Q: The target is the HIG1 domain-containing protein from Faustovirus, with this sequence: MENINAGLKSAQITALSHYVDKWHRYHDYTVLTFFGSSLIMGATSALQWVRHRKLRADFTAAQYHRTVLRTARFGTVIAASWALIESYQRVLPHCQSRLITLKAQTKD

The starting design is an 87-residue minibinder: MKKLILIFLLGQLKGLAIVAKIIEKIYKEEEEEIEEIRKKFGEGDEEVEEYVEEIKEIIKKSKEDSEKMISEKKSKITKIIVEIISA

Backbone model:
């Protein structure tokens, strides 16, 4: 009885730890991607804006299409990164409180 | 300028949809791990079922909290889009 319960608690600790580790890896990659992408896309967008105002936008349809896609992708990366960072922050408390309880019970 | 801002905000809505899919994927992978625990320690055992349901509820609540946050961000972005179109 106690050995079966200890085995079950150990398996739960492993599963929850795996879940938290997966979210932690997503968070770490997301932070790097967020800052790198923001700098690159921000600089690119600023240069395009300056060229548009100074050159009065003698854009081809292909150049305009490229600008639209770049702007949309920049918005996508920023929102996805921000939401994923906040998702991790909301997942962590639910899992950590249970992990602490399970680890305390297992030690005893 | 106004047009590019709208395109940027529409991109943000797509970004939120991508994160919603990532949350769903991670949740399903964890549910499969928990289901393996149930099979390993005995399907139908009342004690095993209680432990499995408790962990599933914790994971479900973490998912719901994240999805609520995403819904709130979608609502804010949509309001900004409406304000820009209405101005």
């Amino acid at each position: 009885m106690e050995n079966i319960n200890a085995g079950l608690k150990s398996a739960q600790i492993t599963a929850l730890s795996h879940y938290v580790d997966k979210w932690h890896r997503y968070h770490d990659y997301t932070v790097l991607t967020f800052f790198g992408s923001s700098l690159i896309m921000g600089a690119t967008s600023a240069l395009q804006w300056v060229r548009h105002r100074k050159l009065r936008a003698d854009f081809t349809a292909a150049q305009y299409h490229r600008t639209v896609l770049r702007t949309a992708r920049f918005g996508t990366v920023i929102a996805a990164s921000w939401a994923l960072i906040e998702s991790y922050q909301r997942v962590l408390p639910h899992c950590q409180s249970r992990l602490i309880t399970l680890k305390a019970q297992t030690k005893d | 300028m106004k047009k590019l801002i709208l395109i940027f905000l529409l991109g943000q809505l797509k970004g939120l949809a991508i994160v919603a899919k990532i949350i769903e994927k991670i949740y399903k992978e964890e549910e499969e791990e928990i289901e393996e625990i149930r099979k390993k320690f005995g399907e139908g055992d009342e004690e095993v079922e209680e432990y499995v349901e408790e962990i599933k509820e914790i994971i479900k609540k973490s998912k719901e909290d994240s999805e609520k946050m995403i819904s709130e961000k979608k609502s804010k972005i949509t309001k900004i889009i409406v304000e820009i179109i209405s101005a």

How does it sit on the target?

A: Two helices form the interface. The first runs from target Val68 and Gly75, past Trp23 and Tyr19, to Leu8. The second returns along target Gln12, His94 and Arg90. All structures and outcomes here are computed from models of the interface, not measured.

Q: Taking that as the parent sequence, what does the swap Ile26→Lys do?

A: Predicted binding is reduced. Ile26, on the binder's first helix, nestles among target Tyr19, Lys22, Trp23 and Tyr26, whereas lysine only grazes Tyr26. A positive charge probably suits this largely aromatic patch poorly.

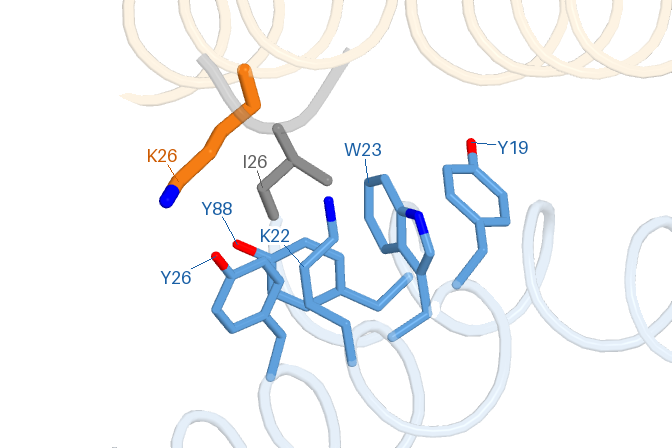
Ile26→Lys near target Tyr19, Lys22, Trp23 and Tyr26, with the old side chain gray, the new one orange and target residues blue. Here and below, any dashes link polar atoms that lie close in one sampled model; the discussion ignores those that don't recur across predictions.

Q: What about Glu30→Phe, a turn further along?

A: Predicted binding is unchanged. Glutamate rests against target Tyr19, and phenylalanine also reaches Ala15 and Leu16. The broader nonpolar contact brings no clear benefit, so the parent keeps Glu30.

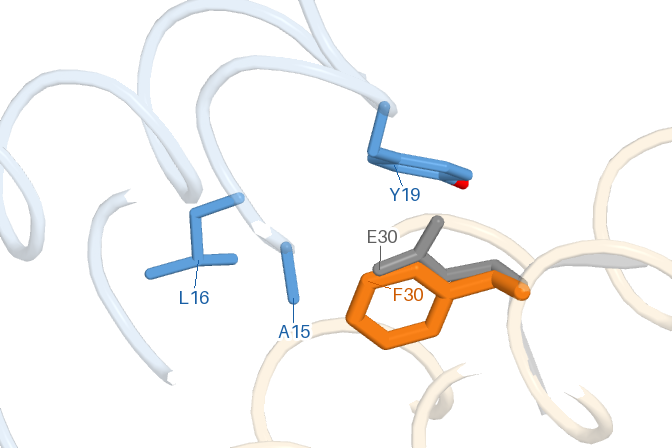
Glu30→Phe beside target Ala15, Leu16 and Tyr19.

Q: How does Gln12→Ser fare?

A: This mutant is a poorer predicted binder. Glutamine lies across target Gly75 and Ala79, while serine instead hydrogen-bonds to the Gly75 backbone. Binder Ile26 also loses some packing. The new bond apparently cannot replace the lost surface contact.

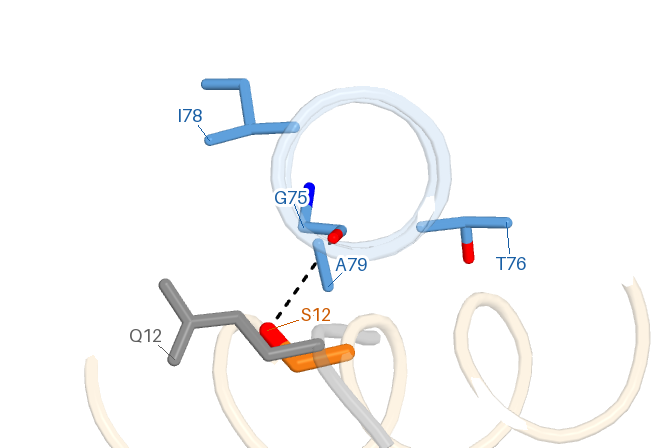
Gln12→Ser near target Gly75 and Ala79.

Q: And Asp65→Glu, on the second helix?

A: The swap is predicted to be harmless, but is not kept. The longer side chain preserves the hydrogen bond to target His94 and gives up packing and a salt bridge with Arg90, which suggests that bridge is dispensable.

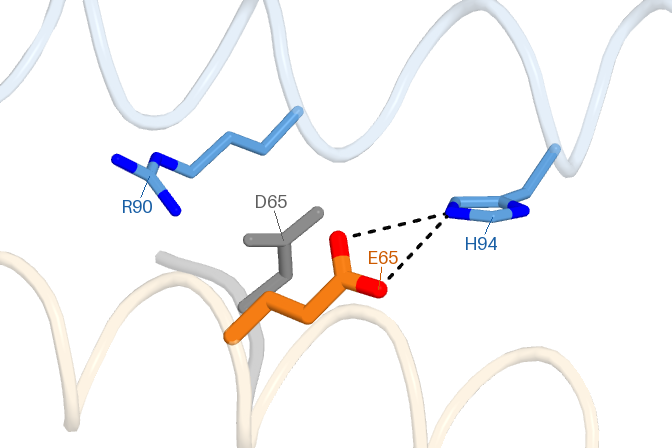
Asp65→Glu with target Arg90 and His94.

Q: What happens with Ile18→Leu/Ser62→Leu?

A: The pair is predicted to impair binding. Either residue at binder position 18 only brushes target Thr76. Leu62 stays against target Val91 and His94 but lacks serine's hydrogen bond to Tyr19, and binder Ile26 loses contact with target Tyr19 and Lys22. The bulkier Leu62 may disturb that patch, though neither swap is isolated.

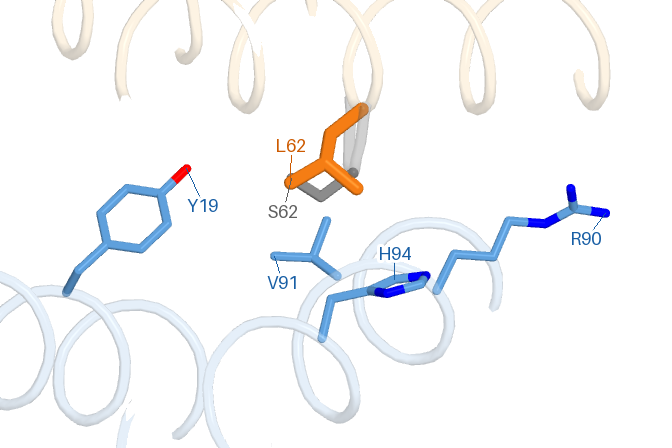
Ser62→Leu among target Tyr19, Val91 and His94.

Q: What does Gly11→Ser do?

A: Predicted binding is improved, and Ser11 joins the parent sequence. Glycine hydrogen-bonds to target Thr76 through its backbone alone. Serine retains a backbone bond to Thr76, adds hydrogen bonds to the backbone of target Ala72 and Thr76, and fits against Ala72 and Gly75. With no side chain, target Gly75 probably leaves room for a small hydroxyl to reach the main chain.

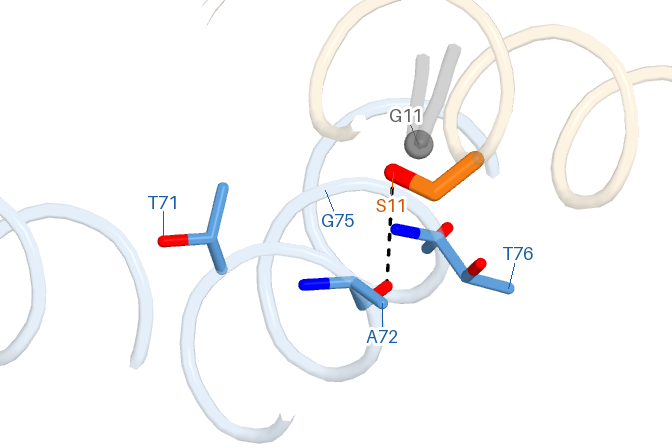
Gly11→Ser beside target Ala72, Gly75 and Thr76.

Q: On that parent, what is the effect of Tyr51→Leu?

A: The predicted effect is strongly negative. Tyr51, on the binder's second helix, hydrogen-bonds to target Asn5 and lies against Leu8 and Gln12. With leucine the binder shifts, and this position meets target Leu16 and Leu102 instead. The ring and its hydroxyl may help hold this end in register.

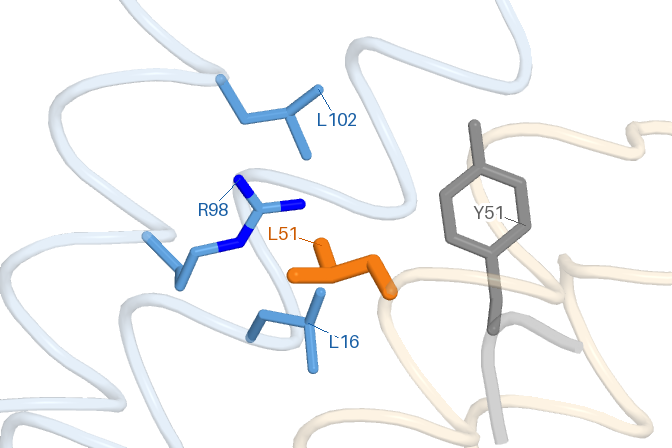
Tyr51→Leu near target Leu16 and Leu102, with the old binder laid onto the new pose.

Q: What about reversing a charge with Glu47→Lys?

A: Predicted binding stays about the same, and Glu47 is retained. Both side chains only skim target Asn5 and Leu8, so charge seems to matter little at this edge.

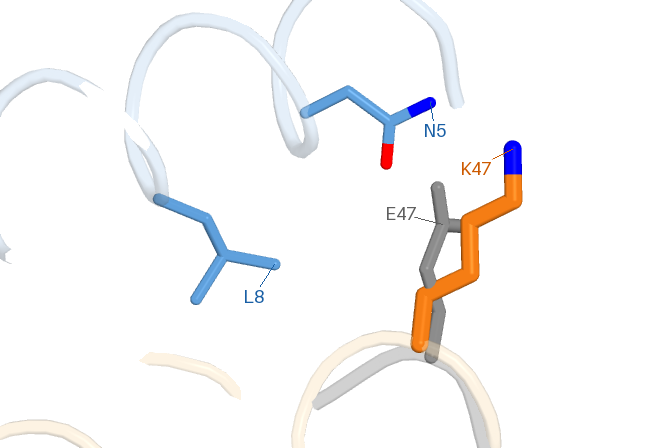
Glu47→Lys near target Asn5 and Leu8.

Q: How does Phe8→Val turn out?

A: It is predicted to be very harmful. Phenylalanine spans target Met41, Thr71 and Gly75, while valine hardly reaches Thr71. Nearby, binder Ser11 loses its contact with target Gly75 and its hydrogen bond to the Thr76 backbone. The large ring likely helps seat this whole stretch of helix.

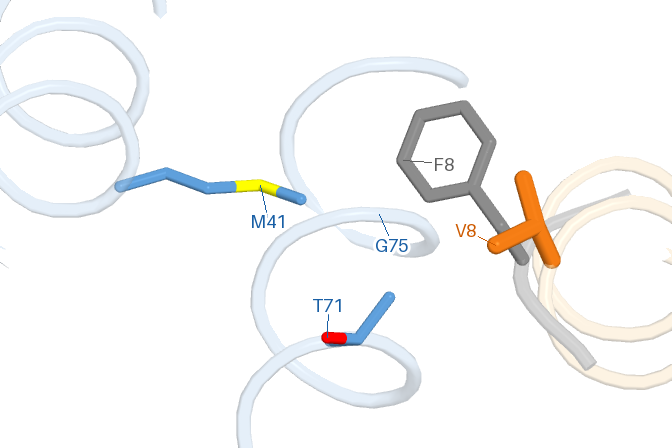
Phe8→Val with target Met41, Thr71 and Gly75.

Q: And Ile23→Leu/Glu30→Val together?

A: The double mutant is a poorer predicted binder. Binder position 23 still touches target Trp23, and position 30 still touches Tyr19, so the direct contacts do not explain it. Elsewhere, binder Ile22 parts from target Tyr26, and binder Ser62 loses its bond to target Tyr19. Neither swap can be blamed alone.

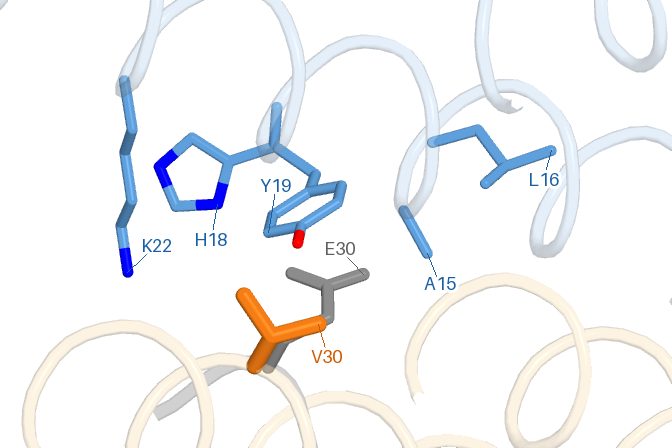
Glu30→Val near target Ala15, His18 and Tyr19.

Q: What does Ser62→Ala do by itself?

A: The predicted effect is neutral, and the parent keeps serine. Alanine touches target Arg90, giving up the hydrogen bond to Tyr19 and the packing against Val91 and His94. The binder shifts, and new contacts, such as its Ile23 with target Ser87, may compensate.

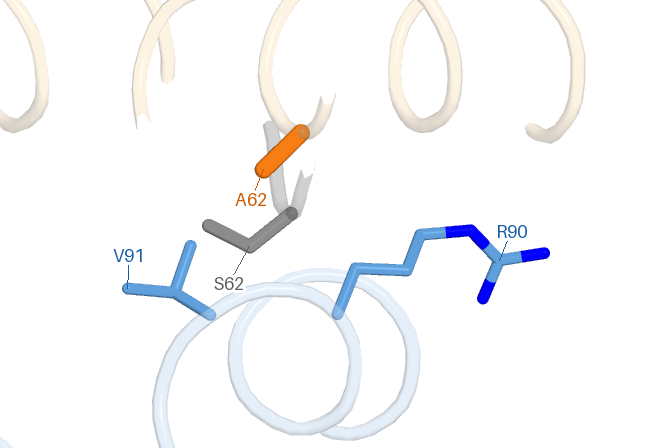
Ser62→Ala near target Arg90 and Val91, with the old binder laid onto the new pose.

Q: How about Ile26→Pro?

A: Predicted binding is greatly reduced. In this parent, isoleucine contacts target Tyr19, Trp23 and Tyr26, and proline keeps only Trp23. Binder Ile22 also loses target Tyr26 and Leu84. Proline lacks the backbone amide hydrogen that a helix uses, so it probably distorts this segment as well as covering less surface.

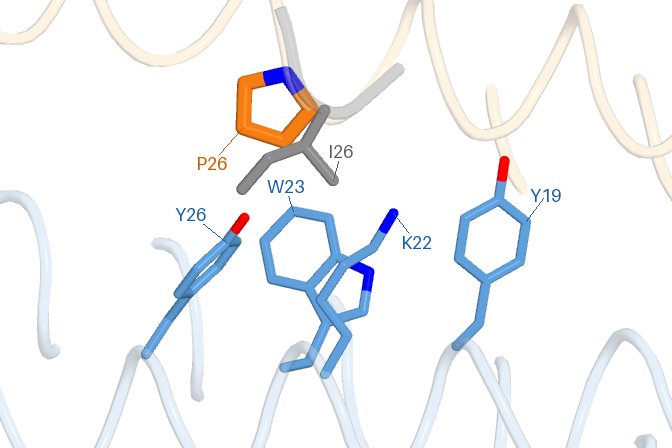
Ile26→Pro among target Tyr19, Trp23 and Tyr26.

Q: What comes of Glu30→Met/Ser66→Gln?

A: This mutant is a better predicted binder, and both swaps enter the parent sequence. Met30 keeps glutamate's contact with target Tyr19 and adds Ala15. Binder Ser66 scarcely reaches target Ser87, Arg90 and Val91, whereas the longer glutamine settles against Trp23, Ser87 and Val91. Filling that gap may help, but the gain belongs to the pair.

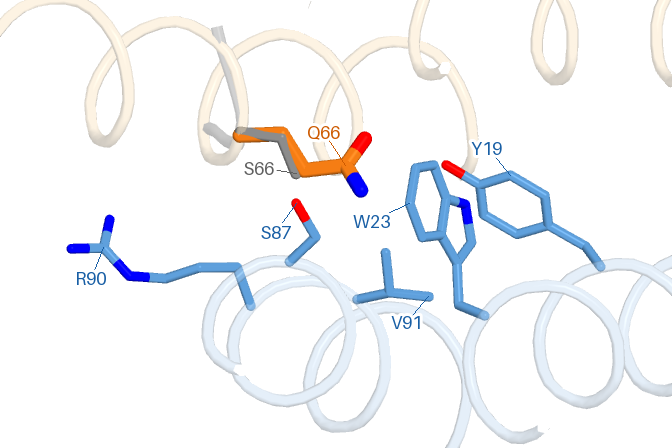
Ser66→Gln with target Trp23, Ser87 and Val91.

Q: With those in place, what does Ile26→Leu do?

A: It is predicted to impair binding severely. Leucine keeps target Trp23 and Tyr26 but loses Tyr19 and Lys22, and binder Ile22 and Ile23 both come away from target Trp23. Leucine and isoleucine are alike in size and greasiness, so the fit seems to depend on where the side chain branches.

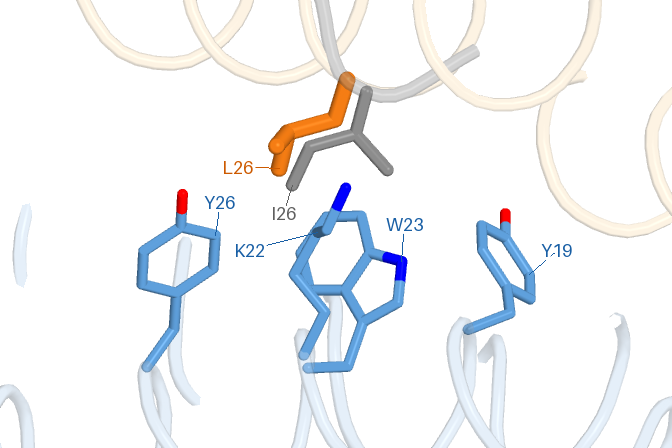
Ile26→Leu among target Tyr19, Lys22, Trp23 and Tyr26.

Q: And Phe41→Tyr, at the end of the first helix?

A: Predicted binding is essentially unchanged, so Phe41 stays. Both rings lie against target Gly7 and Leu8. Tyrosine gains a hydrogen bond to the Gly7 backbone and loses contact with Ala11, which looks like an even trade.

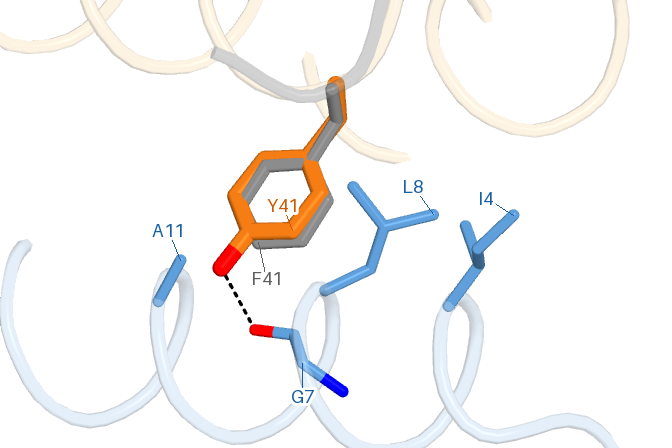
Phe41→Tyr beside target Gly7, Leu8 and Ala11.

Q: What is the outcome of Glu29→Leu?

A: The swap is predicted to be harmless, though it is not carried forward. Glutamate forms a salt bridge with target Lys22, while leucine meets Trp23. The binder adopts a different pose, however, so this says little about the salt bridge's value in the parent.

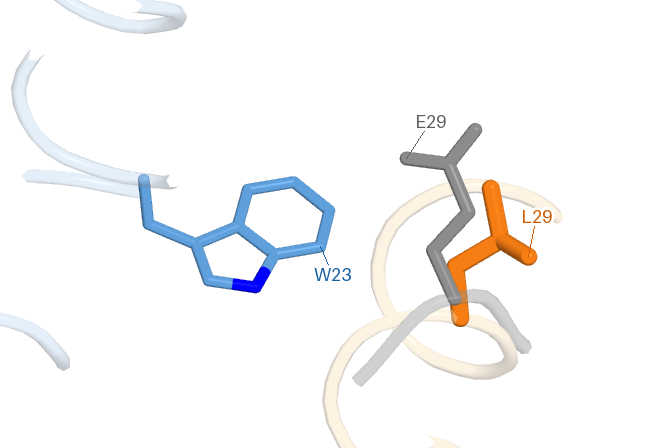
Glu29→Leu near target Trp23, with the old binder laid onto the new pose.

Q: What about combining Ile26→Leu/Ser62→Ala?

A: The result is a far poorer predicted binder. Leu26 holds only target Trp23 out of isoleucine's patch, and Ala62 loses target Tyr19 and His94, just grazing Val91. Ile26→Leu alone is already very harmful in the predictions, making it the likelier cause.

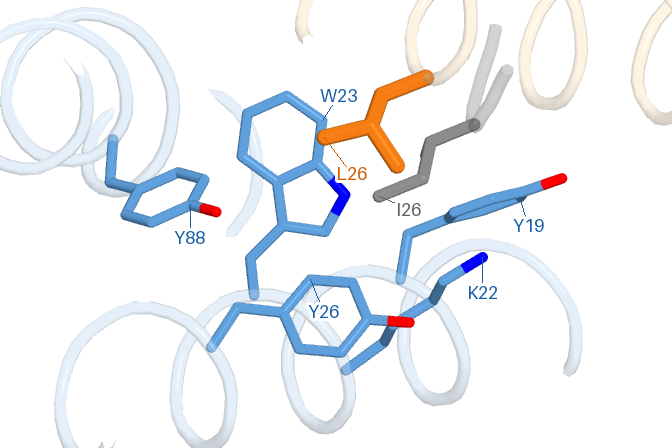
Ile26→Leu near target Tyr19, Trp23, Tyr26 and Tyr88.

Q: How does Met69→Gln fare?

A: Predicted binding is about unchanged, and Met69 remains. Methionine lies across target Ala83, Glu86, Ser87 and Arg90, while glutamine makes only glancing contact with Glu86. The contacts do not explain why losing so much costs so little.

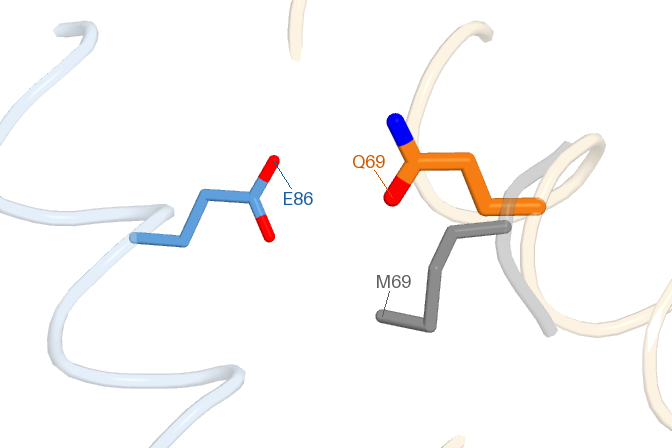
Met69→Gln near target Glu86, with the old binder laid onto the new pose.

Q: And Met30→Lys?

A: The predicted effect is neutral, and the parent keeps Met30. Lysine still rests on target Tyr19, exchanging the Ala15 contact for a hydrogen bond to His18. This tolerance hints that binder Gln66 matters more in the earlier pair, without proving it.

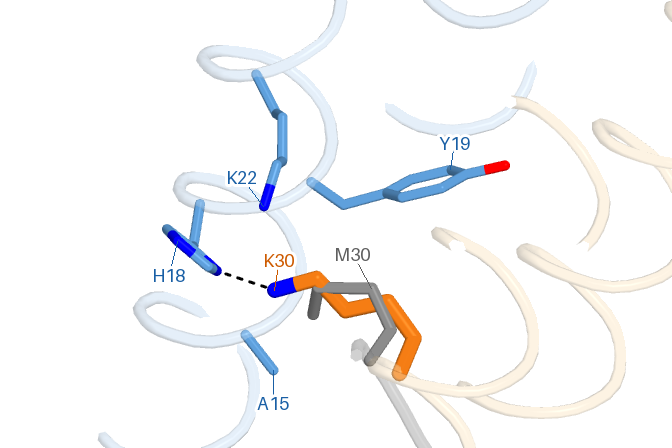
Met30→Lys with target Ala15, His18 and Tyr19.

Q: Which design is best overall?

A: The mutant carrying Gly11→Ser/Glu30→Met/Ser66→Gln is a far better predicted binder than the start, and its interface is modelled with confidence. Its sequence is: MKKLILIFLLSQLKGLAIVAKIIEKIYKEMEEEIEEIRKKFGEGDEEVEEYVEEIKEIIKKSKEDQEKMISEKKSKITKIIVEIISA

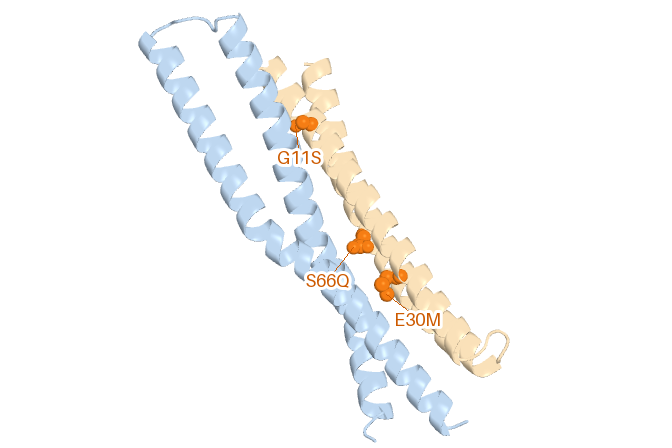
The whole final complex, with the target pale blue, the binder pale orange and the side chains that differ from the start as orange spheres.

Q: So what does this target want from a binder?

A: The predictions favor three anchors on the binder: Phe8 against target Met41, Thr71 and Gly75; Ile26 among target Tyr19, Lys22, Trp23 and Tyr26; and Tyr51 over target Leu8 and Gln12. They also favor a small hydroxyl at binder position 11 to bond with the target backbone, glutamine's reach at 12, and Gln66, together with Met30, extending the packing around target Trp23 and Tyr19.

Binder positions 30, 41, 47, 65 and 69 tolerate the single swaps described, while Leu29 and Ala62 are tolerated with a changed pose. The predictions argue against trading the rings at 8 and 51 for smaller aliphatic side chains, shortening position 12 to serine, or placing lysine, proline or even leucine at 26.